# A minibinder against a DUF2442 domain

The starting design is a 66-residue minibinder that lays a strand and a helix against a bacterial DUF2442 domain-containing protein.

Target: MNPRIQAVQTTEDYRLLLQFTNGEQGVYDCSALLDFGVFKELRDKQYFKLASVDNGTVVWPHEQDICPDTLYLDAVKIERAS

Starting design: DRLIHREKINISKSSKEWREIAYRILSDLGIRALGLKIEDGIIKVKGKYRNYYFKIENNEIYLYEA

The predicted pose of the binder on its target:
């Protein structure tokens, strides 16, 4: 089972800064999702920044989520700085 | 729309349970999903290459290719 999401922060350019349960960190670019109808709402930056972690993945208030395996597999991994 | 899968489920109407079952089914079928949204009792899925949706009816869950 792939690591799950433990913490999330958003950026002004539609990226997610992710901390995974195995101690890895990564950046996921949501840009490709913004053209999909049910994710078009994420284009609103005030709404996008409402992302939170629920049950190991990233969710938004209107019941959008991103597949946690996709987040882990597709995030560009970065070195642990802290 | 093309029916890909159906199975019997014992599910409450909790959206958390809907997400868990949906991702399990997609994984079992080898379908790579990017994410989903639950809207109007339908689970709309953005796949890597195509879109899907689930409907839940009579203690069964149905998966369609959109």
């Amino acid at each position: 089972m792939n690591p799950r999401i433990q913490a999330v922060q958003t950026t002004e350019d539609y990226r997610l800064l992710l901390q995974f349960t195995n101690g890895e960190q990564g950046v996921y670019d949501c840009s490709a999702l913004l053209d999909f109808g049910v994710f078009k709402e994420l284009r609103d930056k005030q709404y996008f920044k409402l992302a939170s972690v629920d049950n190991g993945t990233v969710v938004w208030p209107h019941e959008q989520d991103i597949c946690p395996d996709t987040l882990y597999l597709d995030a560009v991994k970065i070195e642990r700085a802290s | 729309d093309r029916l890909i899968h159906r199975e019997k489920i014992n599910i409450s109407k909790s959206s958390k349970e809907w997400r868990e079952i949906a991702y399990r089914i997609l994984s079992d079928l080898g379908i790579r999903a990017l994410g989903l949204k639950i809207e109007d009792g339908i689970i709309k899925v953005k796949g890597k290459y195509r879109n899907y949706y689930f409907k839940i009816e009579n203690n069964e869950i149905y998966l369609y290719e959109a």

Every structure here, and every judgment of whether binding rises, falls or holds, is computed rather than measured. Residues belong to the binder unless marked as the target's.

The binder's second strand pairs backbone to backbone with the target, L34, L36 and I38 hydrogen-bonding to target C67, D65 and E63. From the first helix, R19 forms salt bridges with target E63 and D65, and Y23 hydrogen-bonds to target D65 and C67. K37 and K44 rest on target V38, K46 lies against target F36 and F39, and loop residues R32 and A33 reach target D74 and T70, respectively. Each variant is built on the best design so far, the baseline.

## The first helix and the paired strand

The predicted outcome of R19Y, L36R and E39L is a large loss of binding. No reliable pose emerges. Tyrosine cannot reproduce the R19 salt bridges to target E63 and D65, a plausible cause, although the leucine lying against target D65 also goes. E39 has no stable contact to lose.

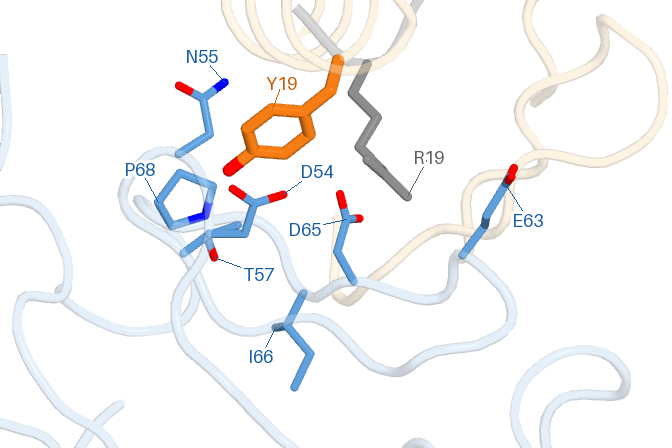
R19Y near target D54, E63 and D65, with the old side chain gray, the new one orange and target residues blue. In every panel, a dashed line is a polar contact in that particular model; some don't hold up in repeat predictions, and the text doesn't count them.

When S15K and L36M are modeled, the complex is essentially unaffected, and the baseline stands. K15 rests against target E63 where serine makes a hydrogen bond. M36 gives up leucine's packing on target D65 but preserves the backbone bond, which may matter more.

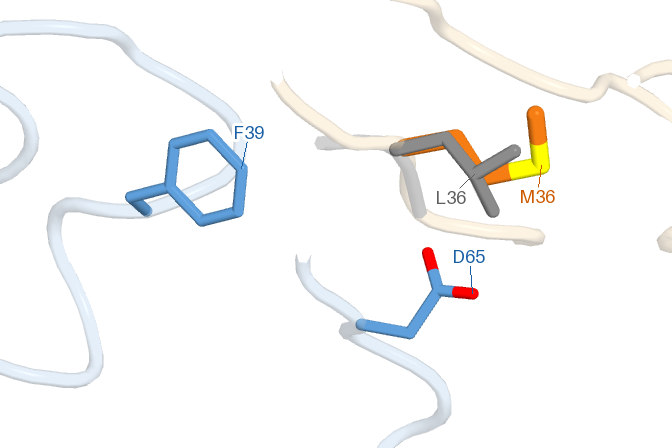
L36M with target F39 and D65.

What E20S and E39L do to predicted binding is weaken it. The variant cannot be placed with confidence. Serine may be too short to keep the E20 hydrogen bond to target N55, but an indirect effect of L39 remains possible.

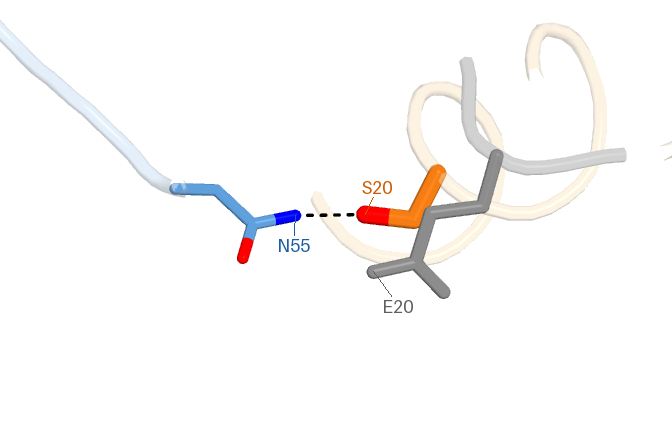
E20S beside target N55.

## The strands facing the target's hydrophobic patch

The binder is altered by L36F, K44V and V45I, and its modeled grip loosens greatly. The pose becomes uncertain. A rigid ring may fit poorly where L36 meets target D65, and valine may not reach target V38 as K44 does. V45 has no lasting target contact.

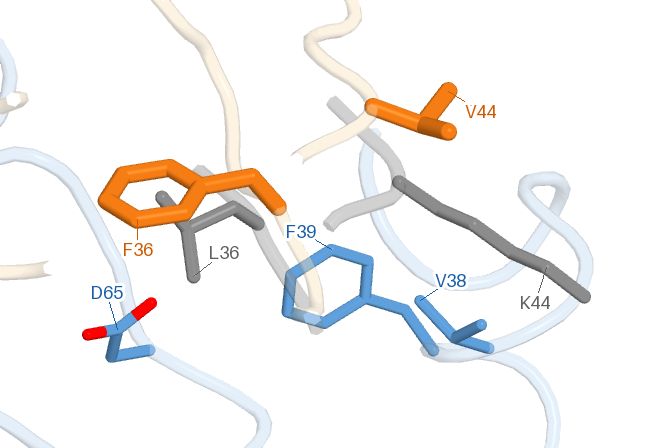
L36F and K44V with target V38, F39 and D65.

Of the baseline and the variant with K16S, K46T and K48F, the better predicted binder is the variant. S16 hydrogen-bonds to target N55 instead of leaning on it, T46 still meets target F36 and F39, and loop position 48, previously out of contact, grazes target T70 and D74. L34 also gains contact with target F36, while R19 loses its salt bridge to target D65. No single replacement can be credited, and all three enter the baseline.

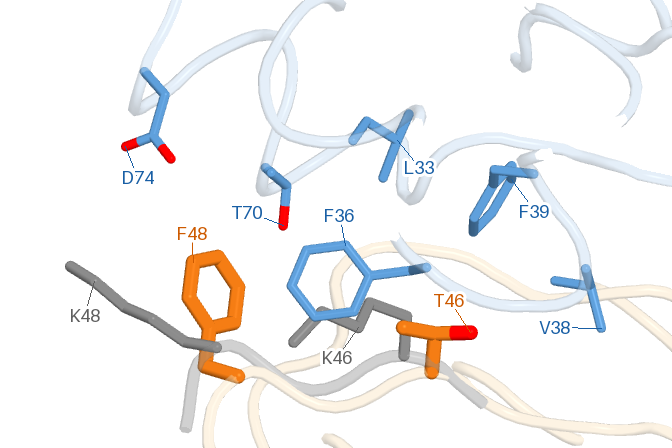
K46T and K48F with target F36, F39, T70 and D74.

Flagging T46K with A66Q: probably tighter than the baseline, by prediction. Restored K46 covers target F36 and F39 as threonine does, and the terminal residue makes no steady contact as either alanine or glutamine. The contacts leave the gain unexplained. Both replacements carry forward.

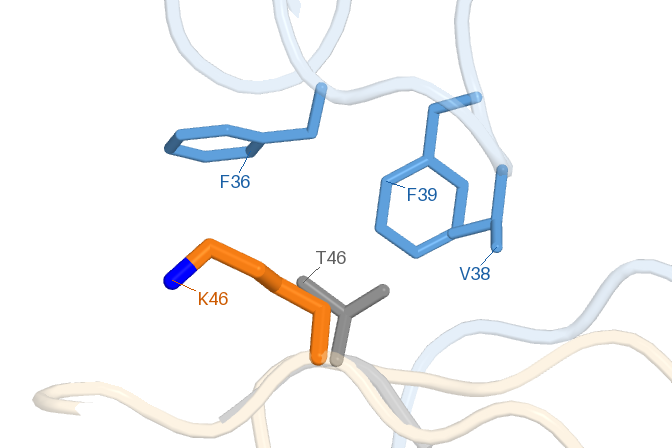
T46K against target F36, V38 and F39.

The computed outcome of L36I and K37L is a steep drop in binding. In the baseline, L36 lies on target D65 and K37 on target V38, H62 and Q64; the variant has no dependable pose. Lysine, a flexible chain with a charged tip, may suit that partly polar surface better than leucine.

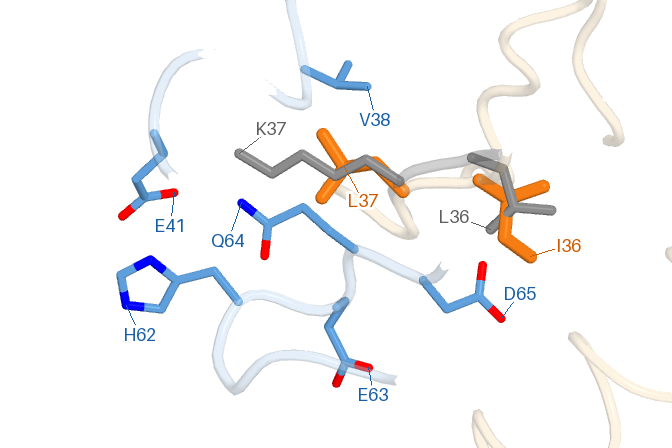
K37L and L36I with target V38, H62, Q64 and D65.

## Around target D65

When Y23E and K37L are modeled, the complex is strongly destabilized. E23 still touches target C67 and P68, but loses tyrosine's hydrogen bonds and puts a negative charge beside target D65, where repulsion is likely. L37 exchanges contact with target H62 for target E63 and may add to the cost.

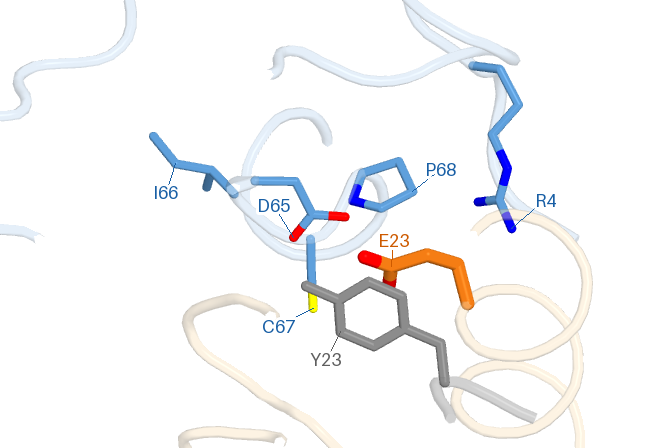
Y23E near target D65, C67 and P68.

What R19H and L36I do to expected binding is weaken it severely. No trustworthy pose results. Histidine, shorter and mostly neutral, probably cannot replace the baseline's R19 salt bridges to target D54 and E63. Any effect of isoleucine beside target D65 cannot be separated out.

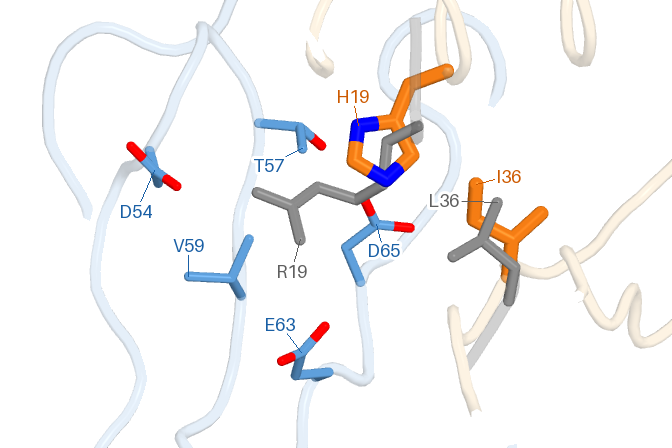
R19H and L36I with target D54, E63 and D65.

## The loop and the entry to the paired strand

The binder is altered by A33P and L36M, which tightens its predicted grip. P33 keeps the backbone hydrogen bond to target T70 and adds packing on target C67. Neighboring R32 now lies along target D69 and L73 and hydrogen-bonds to target T70. M36 retains only the backbone bond to target D65. Since L36M appears earlier in a neutral pair, proline is the likelier contributor, perhaps by stiffening the loop. Both join the baseline.

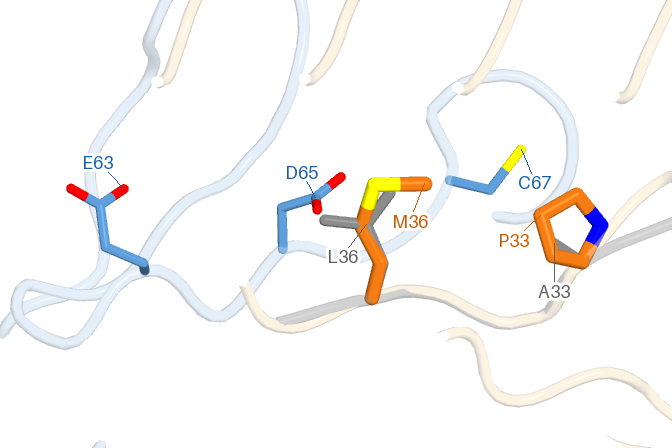
L36M and A33P with target E63, D65 and C67.

Between the baseline and the variant with S16L and L34K, the better modeled binder is the baseline. Position 16 only skims the target either way. K34 keeps the backbone bond to target C67 and contact with target L33, but loses leucine's packing on target F36 and F39. This hydrophobic patch probably disfavors a charge here.

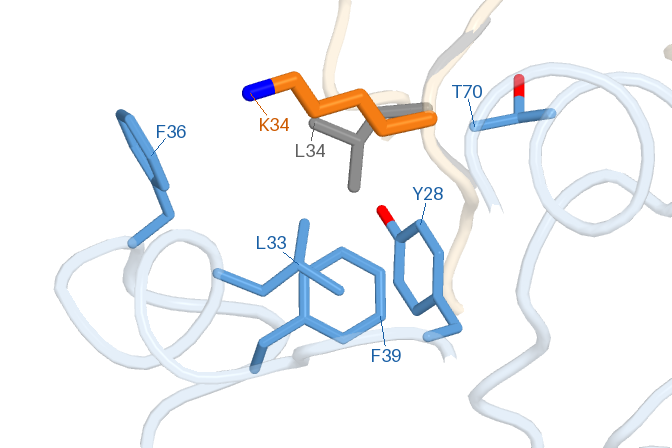
L34K among target L33, F36 and F39.

Flagging P33V with K44M: predicted to be looser than the baseline. V33 keeps the contacts with target C67 and T70, and M44 still meets target V38. R32, however, leaves target D69, T70 and L73 for a salt bridge with target D74, suggesting that proline helps position its neighbor.

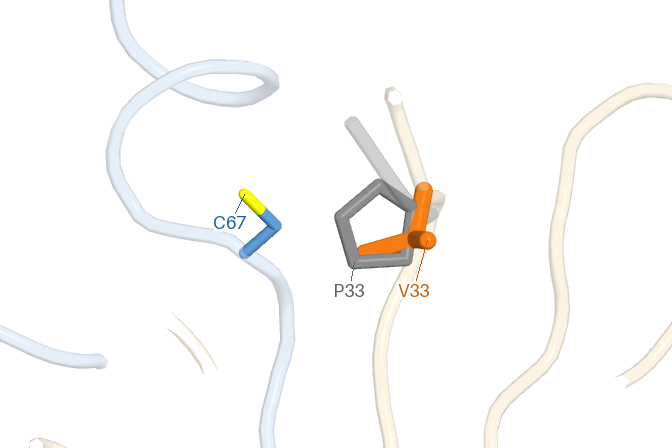
P33V beside target C67.

The expected outcome of P33A, K37L and K46L is a large loss of binding. Alanine gives up the packing on target C67, R32 leaves target D69 and T70, and L34 loses target F39. Both new leucines keep the lysines' packing partners, but removing two positive charges may be costly against this acidic target.

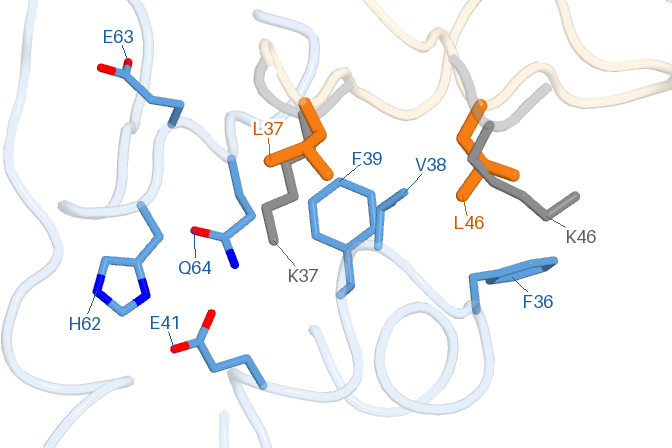
K37L and K46L with target F36, V38, F39 and Q64.

## The paired strand and its acidic surroundings

When G35R and I38V are modeled, the complex is badly destabilized. The binder finds no convincing placement. G35 sits just within reach of target F39, D65, I66 and C67, so arginine may lack room and pry the strands apart. Valine also trims the side chain resting on target E63.

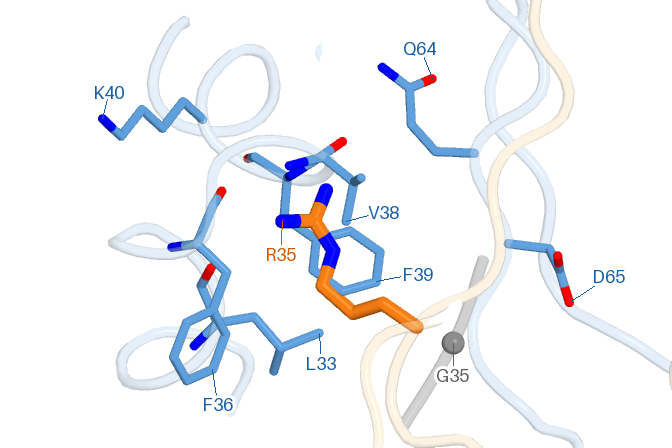
G35R, laid onto the earlier design's pose, near target F36, V38, F39 and D65.

What E20Y and M36R do to computed binding is weaken it sharply. R36 keeps the backbone bond and adds packing and a salt bridge to target D65, while Y20 loses the hydrogen bond to target N55 and finds no steady substitute. That loss may dominate, or R36 may compete with R19 for the same acid.

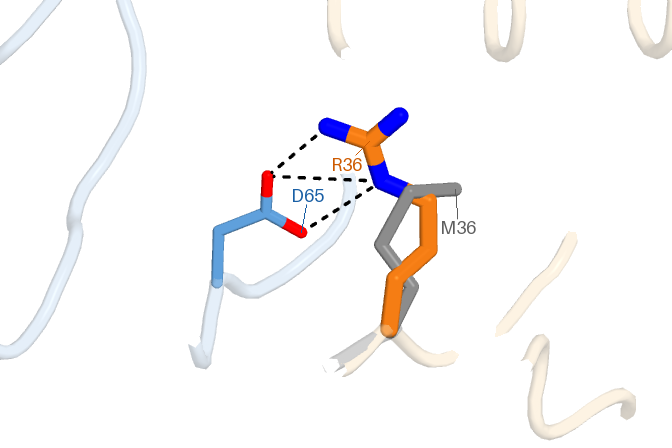
M36R beside target D65.

The binder is altered by R19H and R32M, leaving its predicted grip much looser. H19 hydrogen-bonds to target D65, but the salt bridges to target D54, E63 and D65 vanish. M32 still lies on target D69 and L73, without the hydrogen bond to target T70. A new salt bridge from K37 to target E41 apparently cannot compensate.

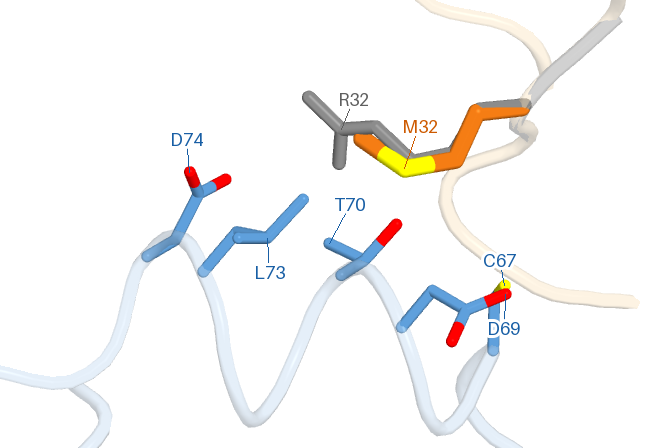
R32M with target D69, T70 and L73.

Of the baseline and the variant with S16R, M36T and I38Y, neither is the better predicted binder, so the baseline stays. Position 16 remains peripheral, T36 adds hydrogen bonding to target D65, and Y38 keeps isoleucine's backbone bond and packing with target E63. R19 loses its salt bridge to target D54, so gains and losses may cancel.

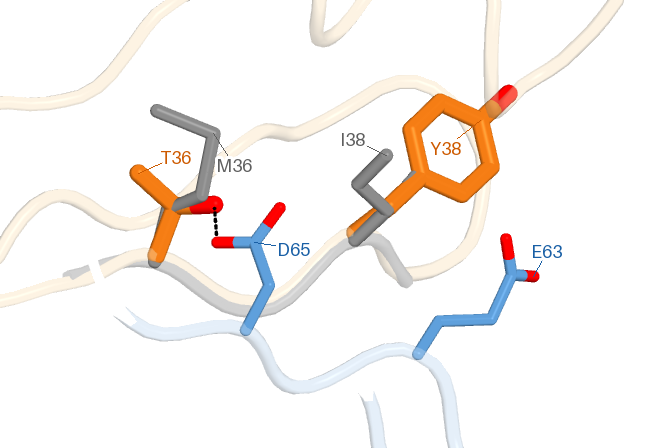
M36T and I38Y with target E63 and D65.

## The aromatic patch and the helix

Flagging L34K, K37L and F48Y: probably looser than the baseline, as modeled. K34 loses contact with target F39, again suggesting a poor match for the patch. L37 adds contact with target E63, and Y48 trades packing on target T70 for a hydrogen bond to target D74.

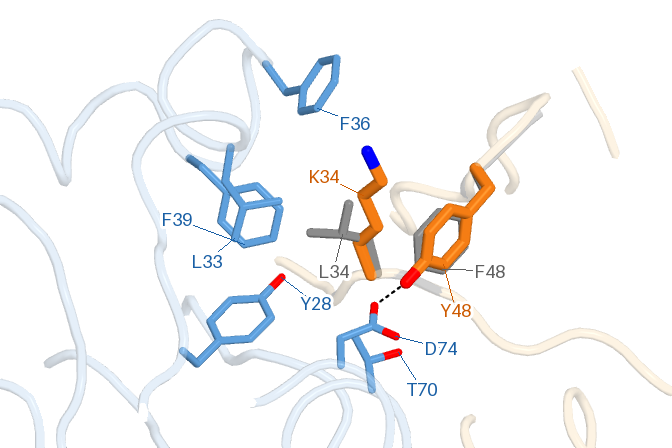
L34K and F48Y with target F36, F39, T70 and D74.

The predicted outcome of R19Y and K46Y is a major loss of binding. The pose is unresolved. Removing the R19 salt bridges is the likelier cause, given the other variants at that position, though tyrosine may also crowd target F36 and F39 where K46 fits.

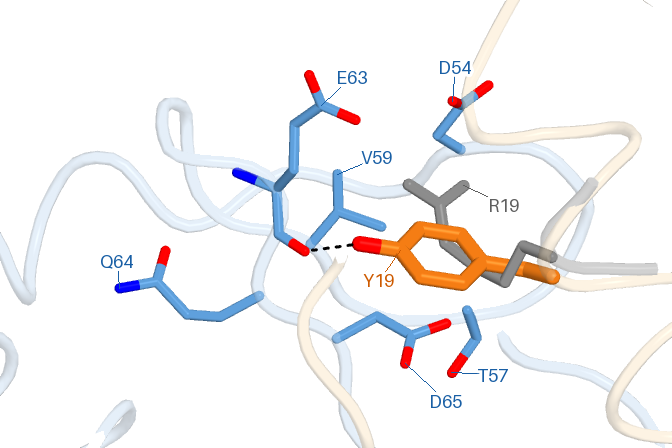
R19Y facing target D54, E63 and D65.

## What this target wants

The best design carries K16S, A33P, L36M, K48F and A66Q. It has a confidently modeled interface and is predicted to bind far better than the start.

Final design: DRLIHREKINISKSSSEWREIAYRILSDLGIRPLGMKIEDGIIKVKGFYRNYYFKIENNEIYLYEQ

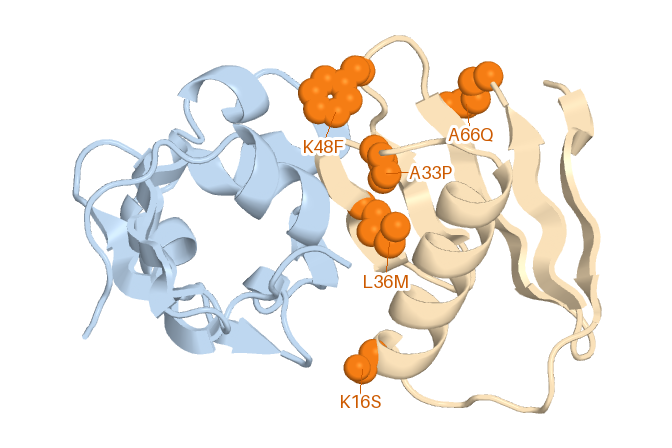
The final complex, with the target pale blue, the binder pale orange and side chains that differ from the start as orange spheres.

The predictions favor a strand that pairs with target C67, D65 and E63 through the backbone of positions 34, 36 and 38. They prefer hydrophobic leucine at 34, against target L33, F36 and F39, and probably glycine at 35. Position 36 tolerates leucine, methionine or threonine, and position 38 isoleucine or tyrosine.

On the helix, they favor arginine at 19 to span target D54, E63 and D65, glutamate at 20 to reach target N55, and tyrosine at 23 to combine packing with hydrogen bonds. In the loop, P33 suits target C67 and appears to hold R32 along the target's helix. Lysines at 37, 44 and 46 cover hydrophobic surface while supplying positive charge, whereas positions 15 and 16 seem more permissive.

Because the replacements come in groups, individual blame is inferred. Still, the predictions argue against removing R19, placing an acid at 23, charging 34, enlarging 35, using arginine, phenylalanine or isoleucine at 36, or putting leucine at 37. An added salt bridge is no assurance of a gain: several variants acquire one and are still predicted to bind less well.